Notebook on a minibinder for a bacterial Dabb family protein

Target, a Dabb family protein from Bacteria: MFIHNVYFWLAIGLDNEAIVAFEEGLESLCQSPPVKSGYYGTPADTHRDVVVNNYSYGMVLIFDDKAGQDAYQVGEVHQCFVAQHMSKWERVVVYDIQTQ
Starting binder: SRRRRERRRLRRRIKNYKDAIEEVEAYIEELKERRQAVLEALYDAAGDEEDEEELEELRRRLREIRRRLKFAREILERLQEKLEEVEEALAEQ

The predicted pose of the binder on its target:
Amino acid sequence: MFIHNVYFWLAIGLDNEAIVAFEEGLESLCQSPPVKSGYYGTPADTHRDVVVNNYSYGMVLIFDDKAGQDAYQVGEVHQCFVAQHMSKWERVVVYDIQTQ
Amino acid sequence: SRRRRERRRLRRRIKNYKDAIEEVEAYIEELKERRQAVLEALYDAAGDEEDEEELEELRRRLREIRRRLKFAREILERLQEKLEEVEEALAEQ
Repeated sequence: MFIHNVYFWLAIGLDNEAIVAFEEGLESLCQSPPVKSGYYGTPADTHRDVVVNNYSYGMVLIFDDKAGQDAYQVGEVHQCFVAQHMSKWERVVVYDIQTQ
Repeated sequence: SRRRRERRRLRRRIKNYKDAIEEVEAYIEELKERRQAVLEALYDAAGDEEDEEELEELRRRLREIRRRLKFAREILERLQEKLEEVEEALAEQ
């Protein structure tokens, strides 16, 4: 499997409407083909030195293989998400995992 | 009816790409305004050596704005290409 992990740090001062639209965008990404399973959320209440918990949203997308991720990247839902919401984040970090 | 559903689907995609293009274009224009403001601030500060910390922050902002402009323009180009593809597909229906 190929697992796409994305963490967003949103700009300070976004109004509630902008946040709701962003969350709706994440939901659309999670449900878009060829994503097999997708989840998003906010930082869990865990506190250790190695835990990064200062991001705004995290998203995990699971694909059968890298070809699925490649198709997602150029897909309409992803392209429109980026266009609609890229002004809202200050930082994005991506971890892509190829399972053994 | 299958052809009618496919035409409706393609028109919806065209609307989505056009809306996305408008959003990116507006963001690009905002970034250009921010860039101009930073350039003017740099010009005003250039003659004052004791403000090196302010100059470095302004240069950092300028680098970030330029990076965001490059990415936004790449996204705009991809959206325009996709819009053309979908418009051609609709014309073939």
Every structure and every change in binding reported here was computed, and none was measured.

The first variant was R13→H/N16→Y, both on the binder's helix 1. With R13→H/N16→Y in place, the binder appeared to underperform the incumbent by a wide margin, as predicted. In the incumbent, R13 lay against target E76 and formed a salt bridge with it, while N16 hydrogen-bonded to the same residue. The variant's modelled complex gave no reliable placement, so its new contacts could not be read. Histidine carries much less positive charge than arginine, which probably weakened the pairing with acidic E76, though the two replacements were not separated. The starting design stayed the incumbent.

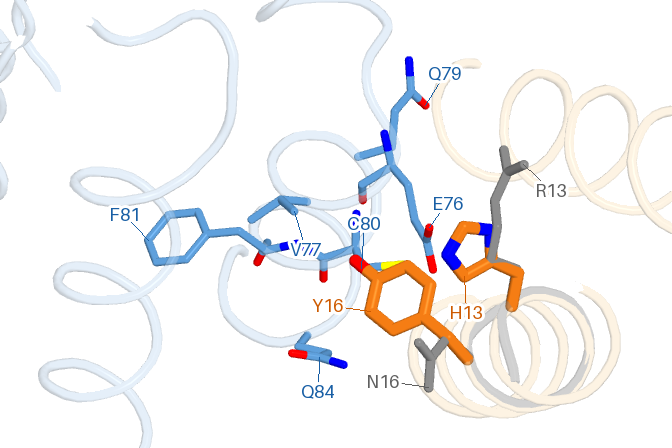
Close-up of N16→Y and R13→H laid onto the earlier design's pose, with old side chains gray, new ones orange, and target residues E76, V77, Q79, C80, F81 and Q84 blue. Here and below, any dashes link polar atoms that lie close in one sampled model; the discussion ignores those that don't recur across predictions.

Next came L79→T, on the binder's helix 2. In the L79→T variant, the bond with the target was predicted to be much weaker than in the incumbent. L79 had rested against target Q79, where its greasy side chain could cover the carbon part of the glutamine. Threonine is shorter and more polar, so it probably gave less cover. As this was a single replacement, the loss belongs to position 79. No trustworthy pose came out of the model, and the incumbent was unchanged.

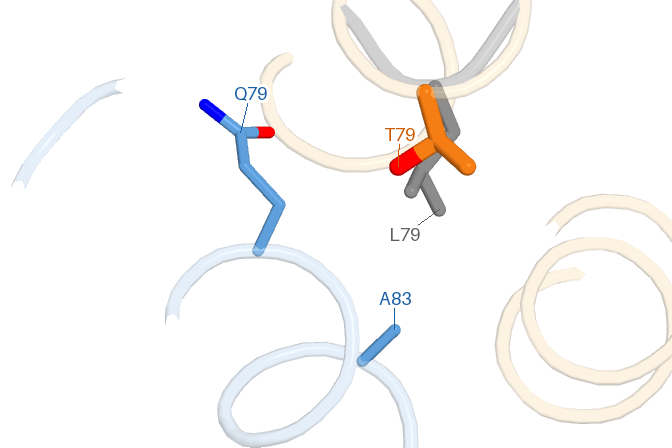
Close-up of L79→T laid onto the earlier design's pose, with target residues Q79 and A83.

The following variant was A20→Q/R68→S, one replacement on each binder helix. The A20→Q/R68→S variant of the binder was predicted to lose a great deal of affinity. A20 had sat against target C80, and the side chain of R68 had hydrogen-bonded to the backbone of target W89. Serine is too short to replace arginine's reach and has no charge, a likely part of the loss. Glutamine is also far bulkier than alanine, and the pair cannot be untangled. The modelled complex was not dependable, and the incumbent stood.

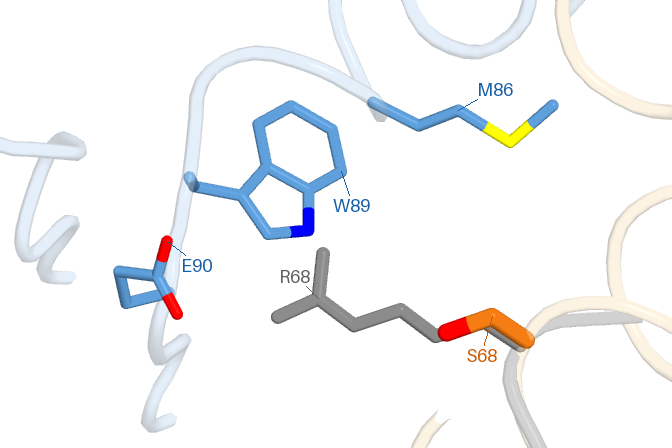
Close-up of R68→S laid onto the earlier design's pose, with target residues M86, W89 and E90.

N16→T/A72→V changed helix 1 and helix 2 of the binder together. With N16→T/A72→V in place, the binder was predicted to underperform the incumbent badly. N16 had supplied a hydrogen bond to target E76, and A72 had made only marginal contact with target M86. Threonine lacks asparagine's amide group, so the link to E76 may have been lost, but with no settled pose this could not be checked. The share due to A72→V is unknown. Neither replacement was kept.

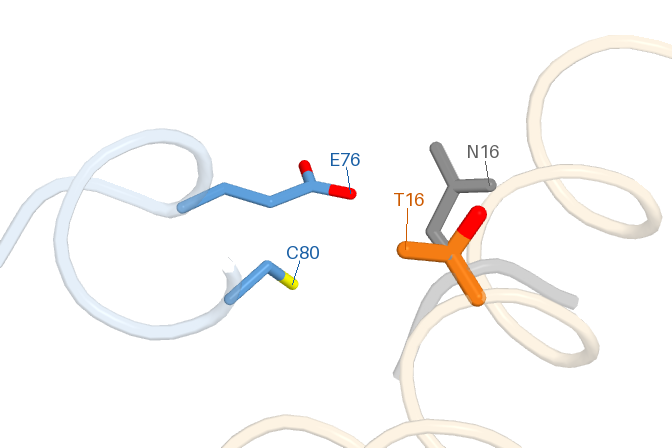
Close-up of N16→T, with target residues E76 and C80.

R63→E/I75→F placed both replacements on the binder's helix 2. In the R63→E/I75→F variant, the bond with the target was predicted to be far weaker than in the incumbent. R63 had no steady contact with the target, whereas I75 lay against target V82. The model again failed to settle on a pose, so the contacts do not show which replacement did the harm. R63→E reverses a charge, but whether that mattered is open. The starting design remained the incumbent.

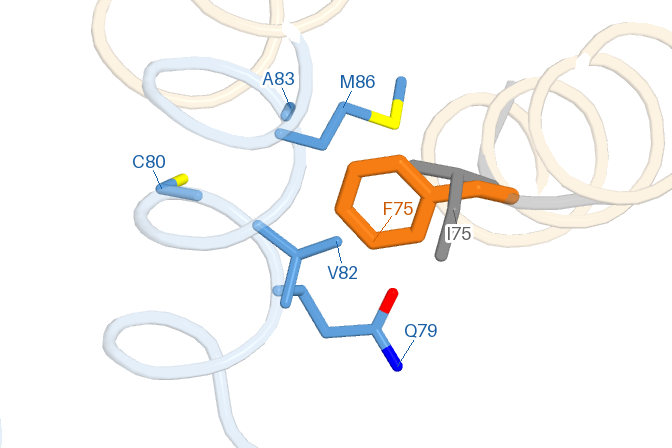
Close-up of I75→F laid onto the earlier design's pose, with target residues Q79, C80, V82, A83 and M86.

E23→Q/E87→Q removed one negative charge from each binder helix. The E23→Q/E87→Q variant of the binder was predicted to gain affinity. E23 had only grazed target A83; as glutamine, it rested against target Q84. A neutral amide probably suits a neighboring glutamine better than a charged acid does. Position 87 touched nothing on the target before or after, so its contribution cannot be read from the contacts. Both replacements were carried forward in the new incumbent, in which R68 also formed a salt bridge with target E90 and A72 lay against target M86.

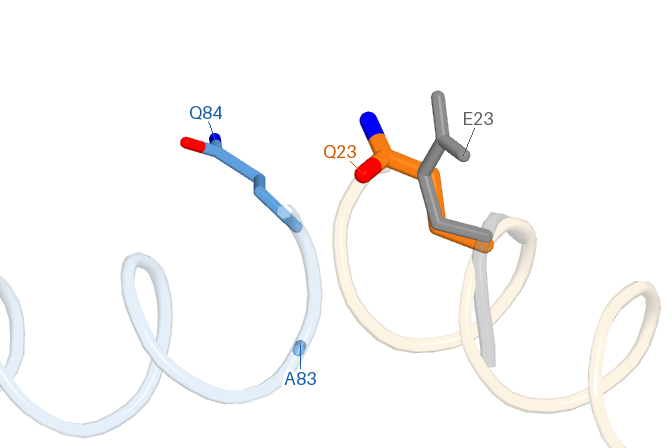
Close-up of E23→Q, with target residues A83 and Q84.

R68→F/A72→R exchanged two residues on the binder's helix 2. With R68→F/A72→R in place, the binder was predicted to fall far short of the incumbent. R68 had held the backbone of target W89 by a hydrogen bond and paired with target E90, while A72 had nestled against target M86. Phenylalanine cannot form that salt bridge, a plausible reason for much of the loss. The arginine added at 72 was large and charged beside a greasy methionine, and may have hurt too. The pose was unreliable, and the incumbent was retained.

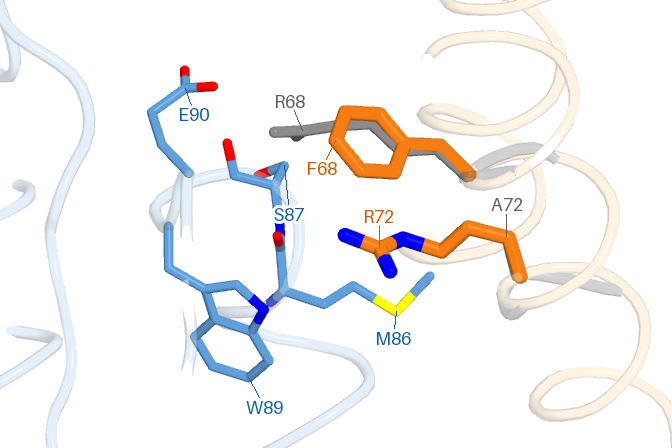
Close-up of A72→R and R68→F laid onto the earlier design's pose, with target residues M86, S87, W89 and E90.

R13→K/N16→R returned to the two helix 1 residues of the binder that face target E76. In the R13→K/N16→R variant, the bond with the target was predicted to be much weaker than in the incumbent. R13 had its salt bridge to E76 and N16 its hydrogen bond to the same residue. Both new side chains were positively charged, so a lack of charge does not explain the result. The larger arginine at 16 may have crowded the site, but without a dependable pose that is only a guess. Neither was adopted.

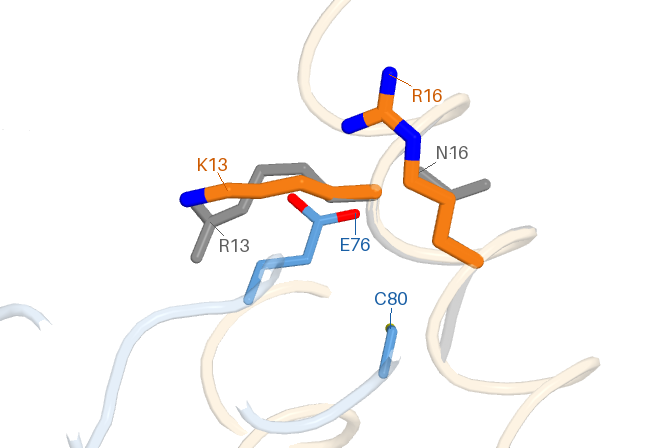
Close-up of R13→K and N16→R laid onto the earlier design's pose, with target residues E76 and C80.

I75→F was then made alone, on the binder's helix 2. The I75→F variant was predicted to gain affinity. Where I75 had met only target V82, F75 reached Q79, V82 and A83. The larger, flat, greasy side chain probably covered more of this patch. Elsewhere, binder Y17 gained a hydrogen bond and close contact with target Q79, while A20 gave up its contact with target C80. The same replacement had been part of a poor pair with R63→E, which casts suspicion on R63→E, although the rest of the binder had also changed by now. F75 was carried forward.

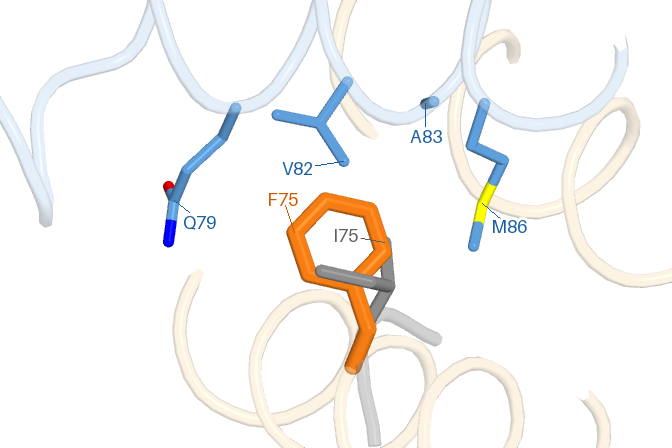
Close-up of I75→F, with target residues Q79, V82, A83 and M86.

Y17→H altered the aromatic residue on helix 1 of the binder. With Y17→H in place, the binder was predicted to underperform the incumbent, plainly but not drastically. Y17 had lain against target E76 and Q79 and hydrogen-bonded to Q79. H17 kept the hydrogen bond and the contact with E76, but no longer rested against Q79. Histidine's smaller, more polar ring probably covered the glutamine less well. Tyrosine stayed.

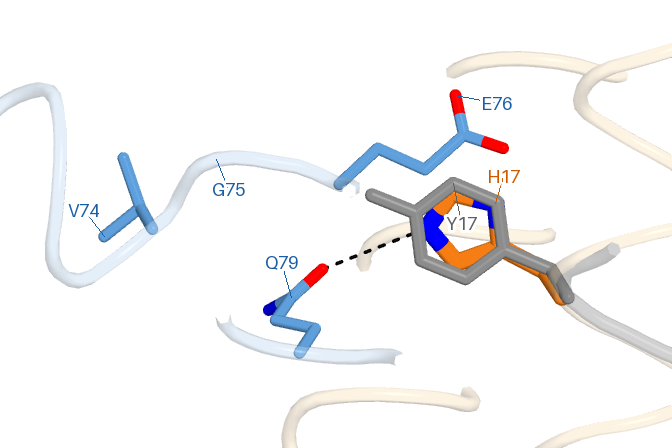
Close-up of Y17→H, with target residues V74, G75, E76 and Q79.

Y17→D/Q23→H changed two contact residues on the binder's helix 1. In the Y17→D/Q23→H variant, the bond with the target was predicted to be far weaker than in the incumbent. Y17 had been in contact with target E76 and Q79, and Q23 with target Q84. Aspartate loses the aromatic ring and puts a negative charge near acidic E76, where repulsion is likely. What histidine did at 23 is unclear, since the modelled pose could not be trusted. Both original residues were kept.

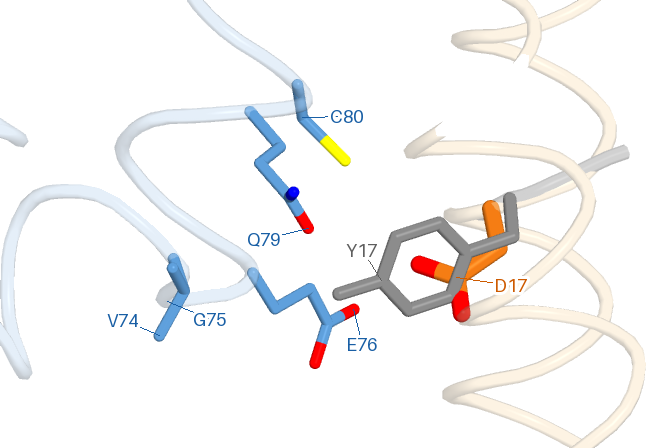
Close-up of Y17→D laid onto the earlier design's pose, with target residues V74, G75, E76, Q79 and C80.

A45→P/E52→P introduced two prolines, one in the loop between the binder's helices and one near the beginning of helix 2. The A45→P/E52→P variant of the binder was predicted to gain affinity. Neither position had a steady contact with the target before or after, so the interface does not explain the gain. Proline is a rigid residue, and it may have helped hold the binder in its binding shape; that is an inference, and the two were not tested apart. Both prolines were carried forward.

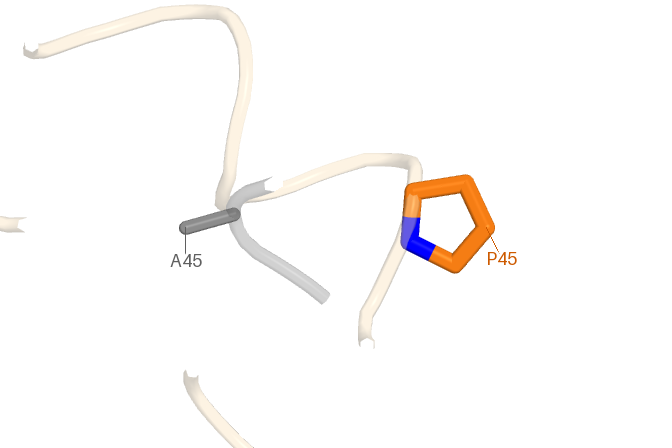
Close-up of A45→P, with the old binder laid onto the new pose and no target residue close enough to be drawn.

R68→M/L79→V replaced two contact residues on the binder's helix 2. With R68→M/L79→V in place, the binder was predicted to do far worse than the incumbent. R68 had hydrogen-bonded to the backbone of target W89 and E90 and formed a salt bridge with E90; M68 had no steady contact at all. V79 only skimmed target Q79, which L79 had covered. Binder Y17 also lost its hold on Q79, though V24 picked up target M86. Methionine has length but no charge, which probably cost the E90 pairing. The incumbent was unchanged.

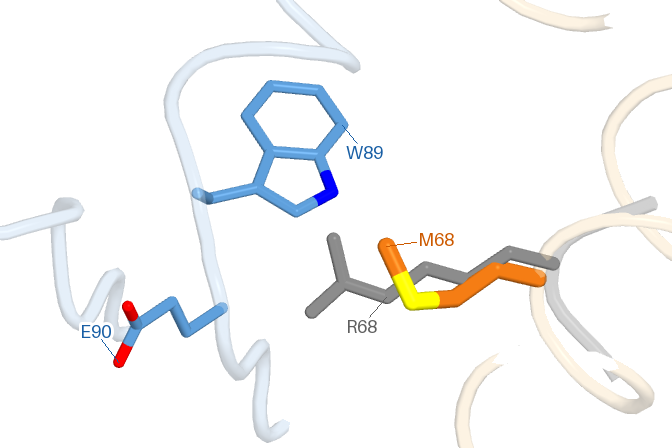
Close-up of R68→M, with target residues W89 and E90.

Y27→F/F75→M modified one aromatic residue on each binder helix. In the Y27→F/F75→M variant, the bond with the target was predicted to be much weaker than in the incumbent. F27 kept the contacts of Y27 with target M86 and S87. M75 held on to target V82 but lost Q79 and A83, and Y17 again let go of Q79. The side chain of R68 swapped its hydrogen bond to the backbone of E90 for one to that of M86. Losing the broad ring at 75 probably mattered, but Y27→F cannot be cleared. Neither was kept.

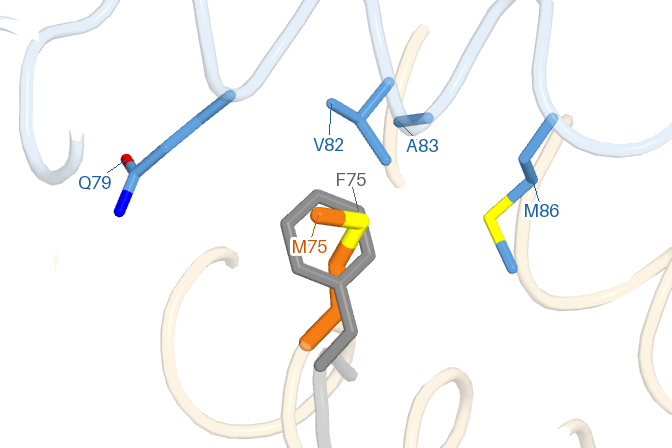
Close-up of F75→M, with target residues Q79, V82, A83 and M86.

Y17→F/F75→Y removed a hydroxyl from binder helix 1 and added one to helix 2. The Y17→F/F75→Y variant was predicted to lose affinity heavily. F17 still lay against target E76 but lost both its contact and its hydrogen bond with Q79. Y75 kept Q79 and V82, gaining M86 in place of A83. Phenylalanine has no hydroxyl with which to hydrogen-bond, a likely part of the loss, while the polar group added at 75 may also have suited its greasy surroundings poorly. The incumbent held its place.

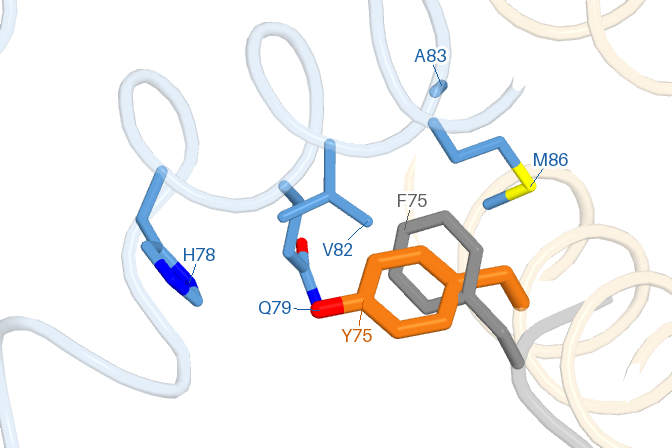
Close-up of F75→Y, with target residues H78, Q79, V82, A83 and M86.

A20→V/Q23→N touched two neighboring contact positions on the binder's helix 1. With A20→V/Q23→N in place, the binder was predicted to underperform the incumbent by a large margin. A20 had only brushed target A83, whereas V20 met C80, A83 and Q84. N23, shorter than glutamine, was left with slight contact with A83 and Q84. Meanwhile N16 lost its hydrogen bond to target E76, and Y17 its contact with Q79. The bulkier valine may have shifted the helix, so that local gains came at its neighbors' expense. Both replacements were dropped.

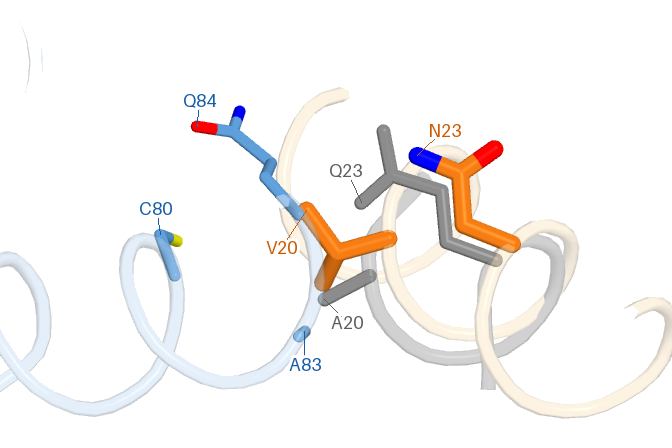
Close-up of A20→V and Q23→N, with target residues C80, A83 and Q84.

Y17→V/F71→M took an aromatic ring from each binder helix. In the Y17→V/F71→M variant, the bond with the target was predicted to be far weaker than in the incumbent. Y17 had engaged target E76 and Q79, and F71 had rested on target M86; neither replacement kept a steady contact. N16 gained contact with E76, and the side chain of Q23 gained a hydrogen bond to the backbone of target Q84, but these evidently did not compensate. Valine is small and cannot hydrogen-bond through its side chain, so it probably could not stand in for tyrosine. The incumbent remained.

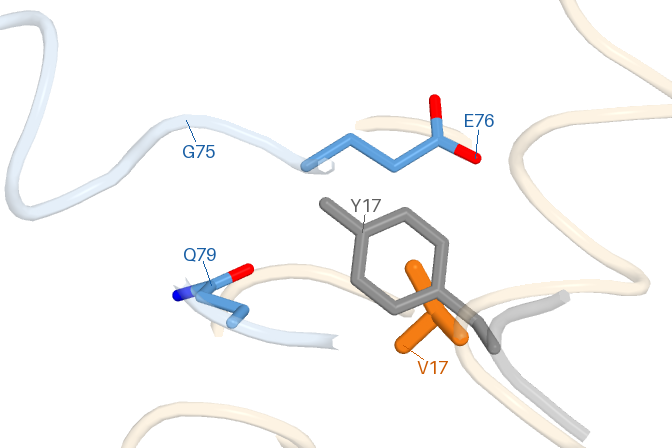
Close-up of Y17→V, with target residues G75, E76 and Q79.

A20→M was a single replacement on the binder's helix 1. The A20→M variant of the binder was predicted to lose affinity, a plain loss rather than a large one. M20 reached target Q79, C80 and A83, where A20 had only grazed A83, and R68 came to rest against target E90. R13, however, no longer lay against target E76. The added bulk may have disturbed the fit nearby, so more contact at 20 did not mean a better predicted binder. Alanine was kept.

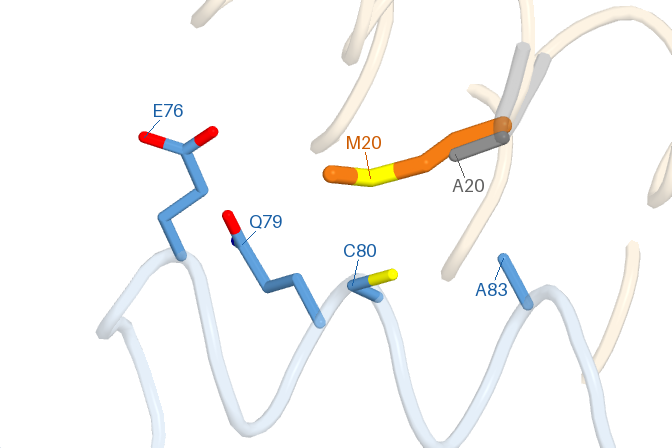
Close-up of A20→M, with target residues E76, Q79, C80 and A83.

The best design overall was therefore the A45→P/E52→P variant, which also carried E23→Q, E87→Q and I75→F. It was predicted to bind far better than the starting design.
Final binder: SRRRRERRRLRRRIKNYKDAIEQVEAYIEELKERRQAVLEALYDPAGDEEDPEELEELRRRLREIRRRLKFAREFLERLQEKLEEVQEALAEQ

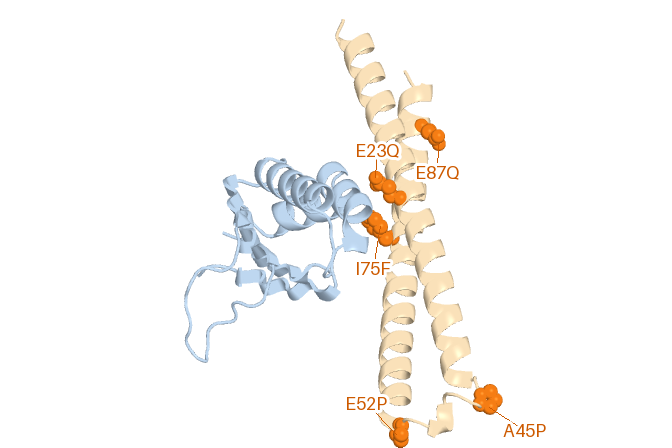
The whole final complex, with the target pale blue, the binder pale orange, and the side chains that differ from the start shown as orange spheres.

The predictions favored a binder that meets this target with a mix of charge, hydrogen bonding and greasy cover. Target E76 appeared to want arginine at binder position 13 and asparagine at 16, although every test of those positions changed two residues at once. Position 17 favored tyrosine, which both covers target Q79 and hydrogen-bonds to it; histidine alone did worse, and the other substitutes failed in company. Position 75 favored phenylalanine, a broad greasy ring over Q79, V82 and A83, and position 79 favored leucine. At 68, a long, positively charged arginine suited E90 and the nearby backbone, though each substitute there came with a second replacement. Glutamine looked suitable at 23 beside Q84, and the phenylalanine at 71 and tyrosine at 27 are best left in place until tested alone. What to avoid is extra bulk at position 20, a negative charge at 17 and, more tentatively, any uncharged residue at 68. Two gains also involved positions away from the target, so the binder's own framework deserves attention alongside its contacts.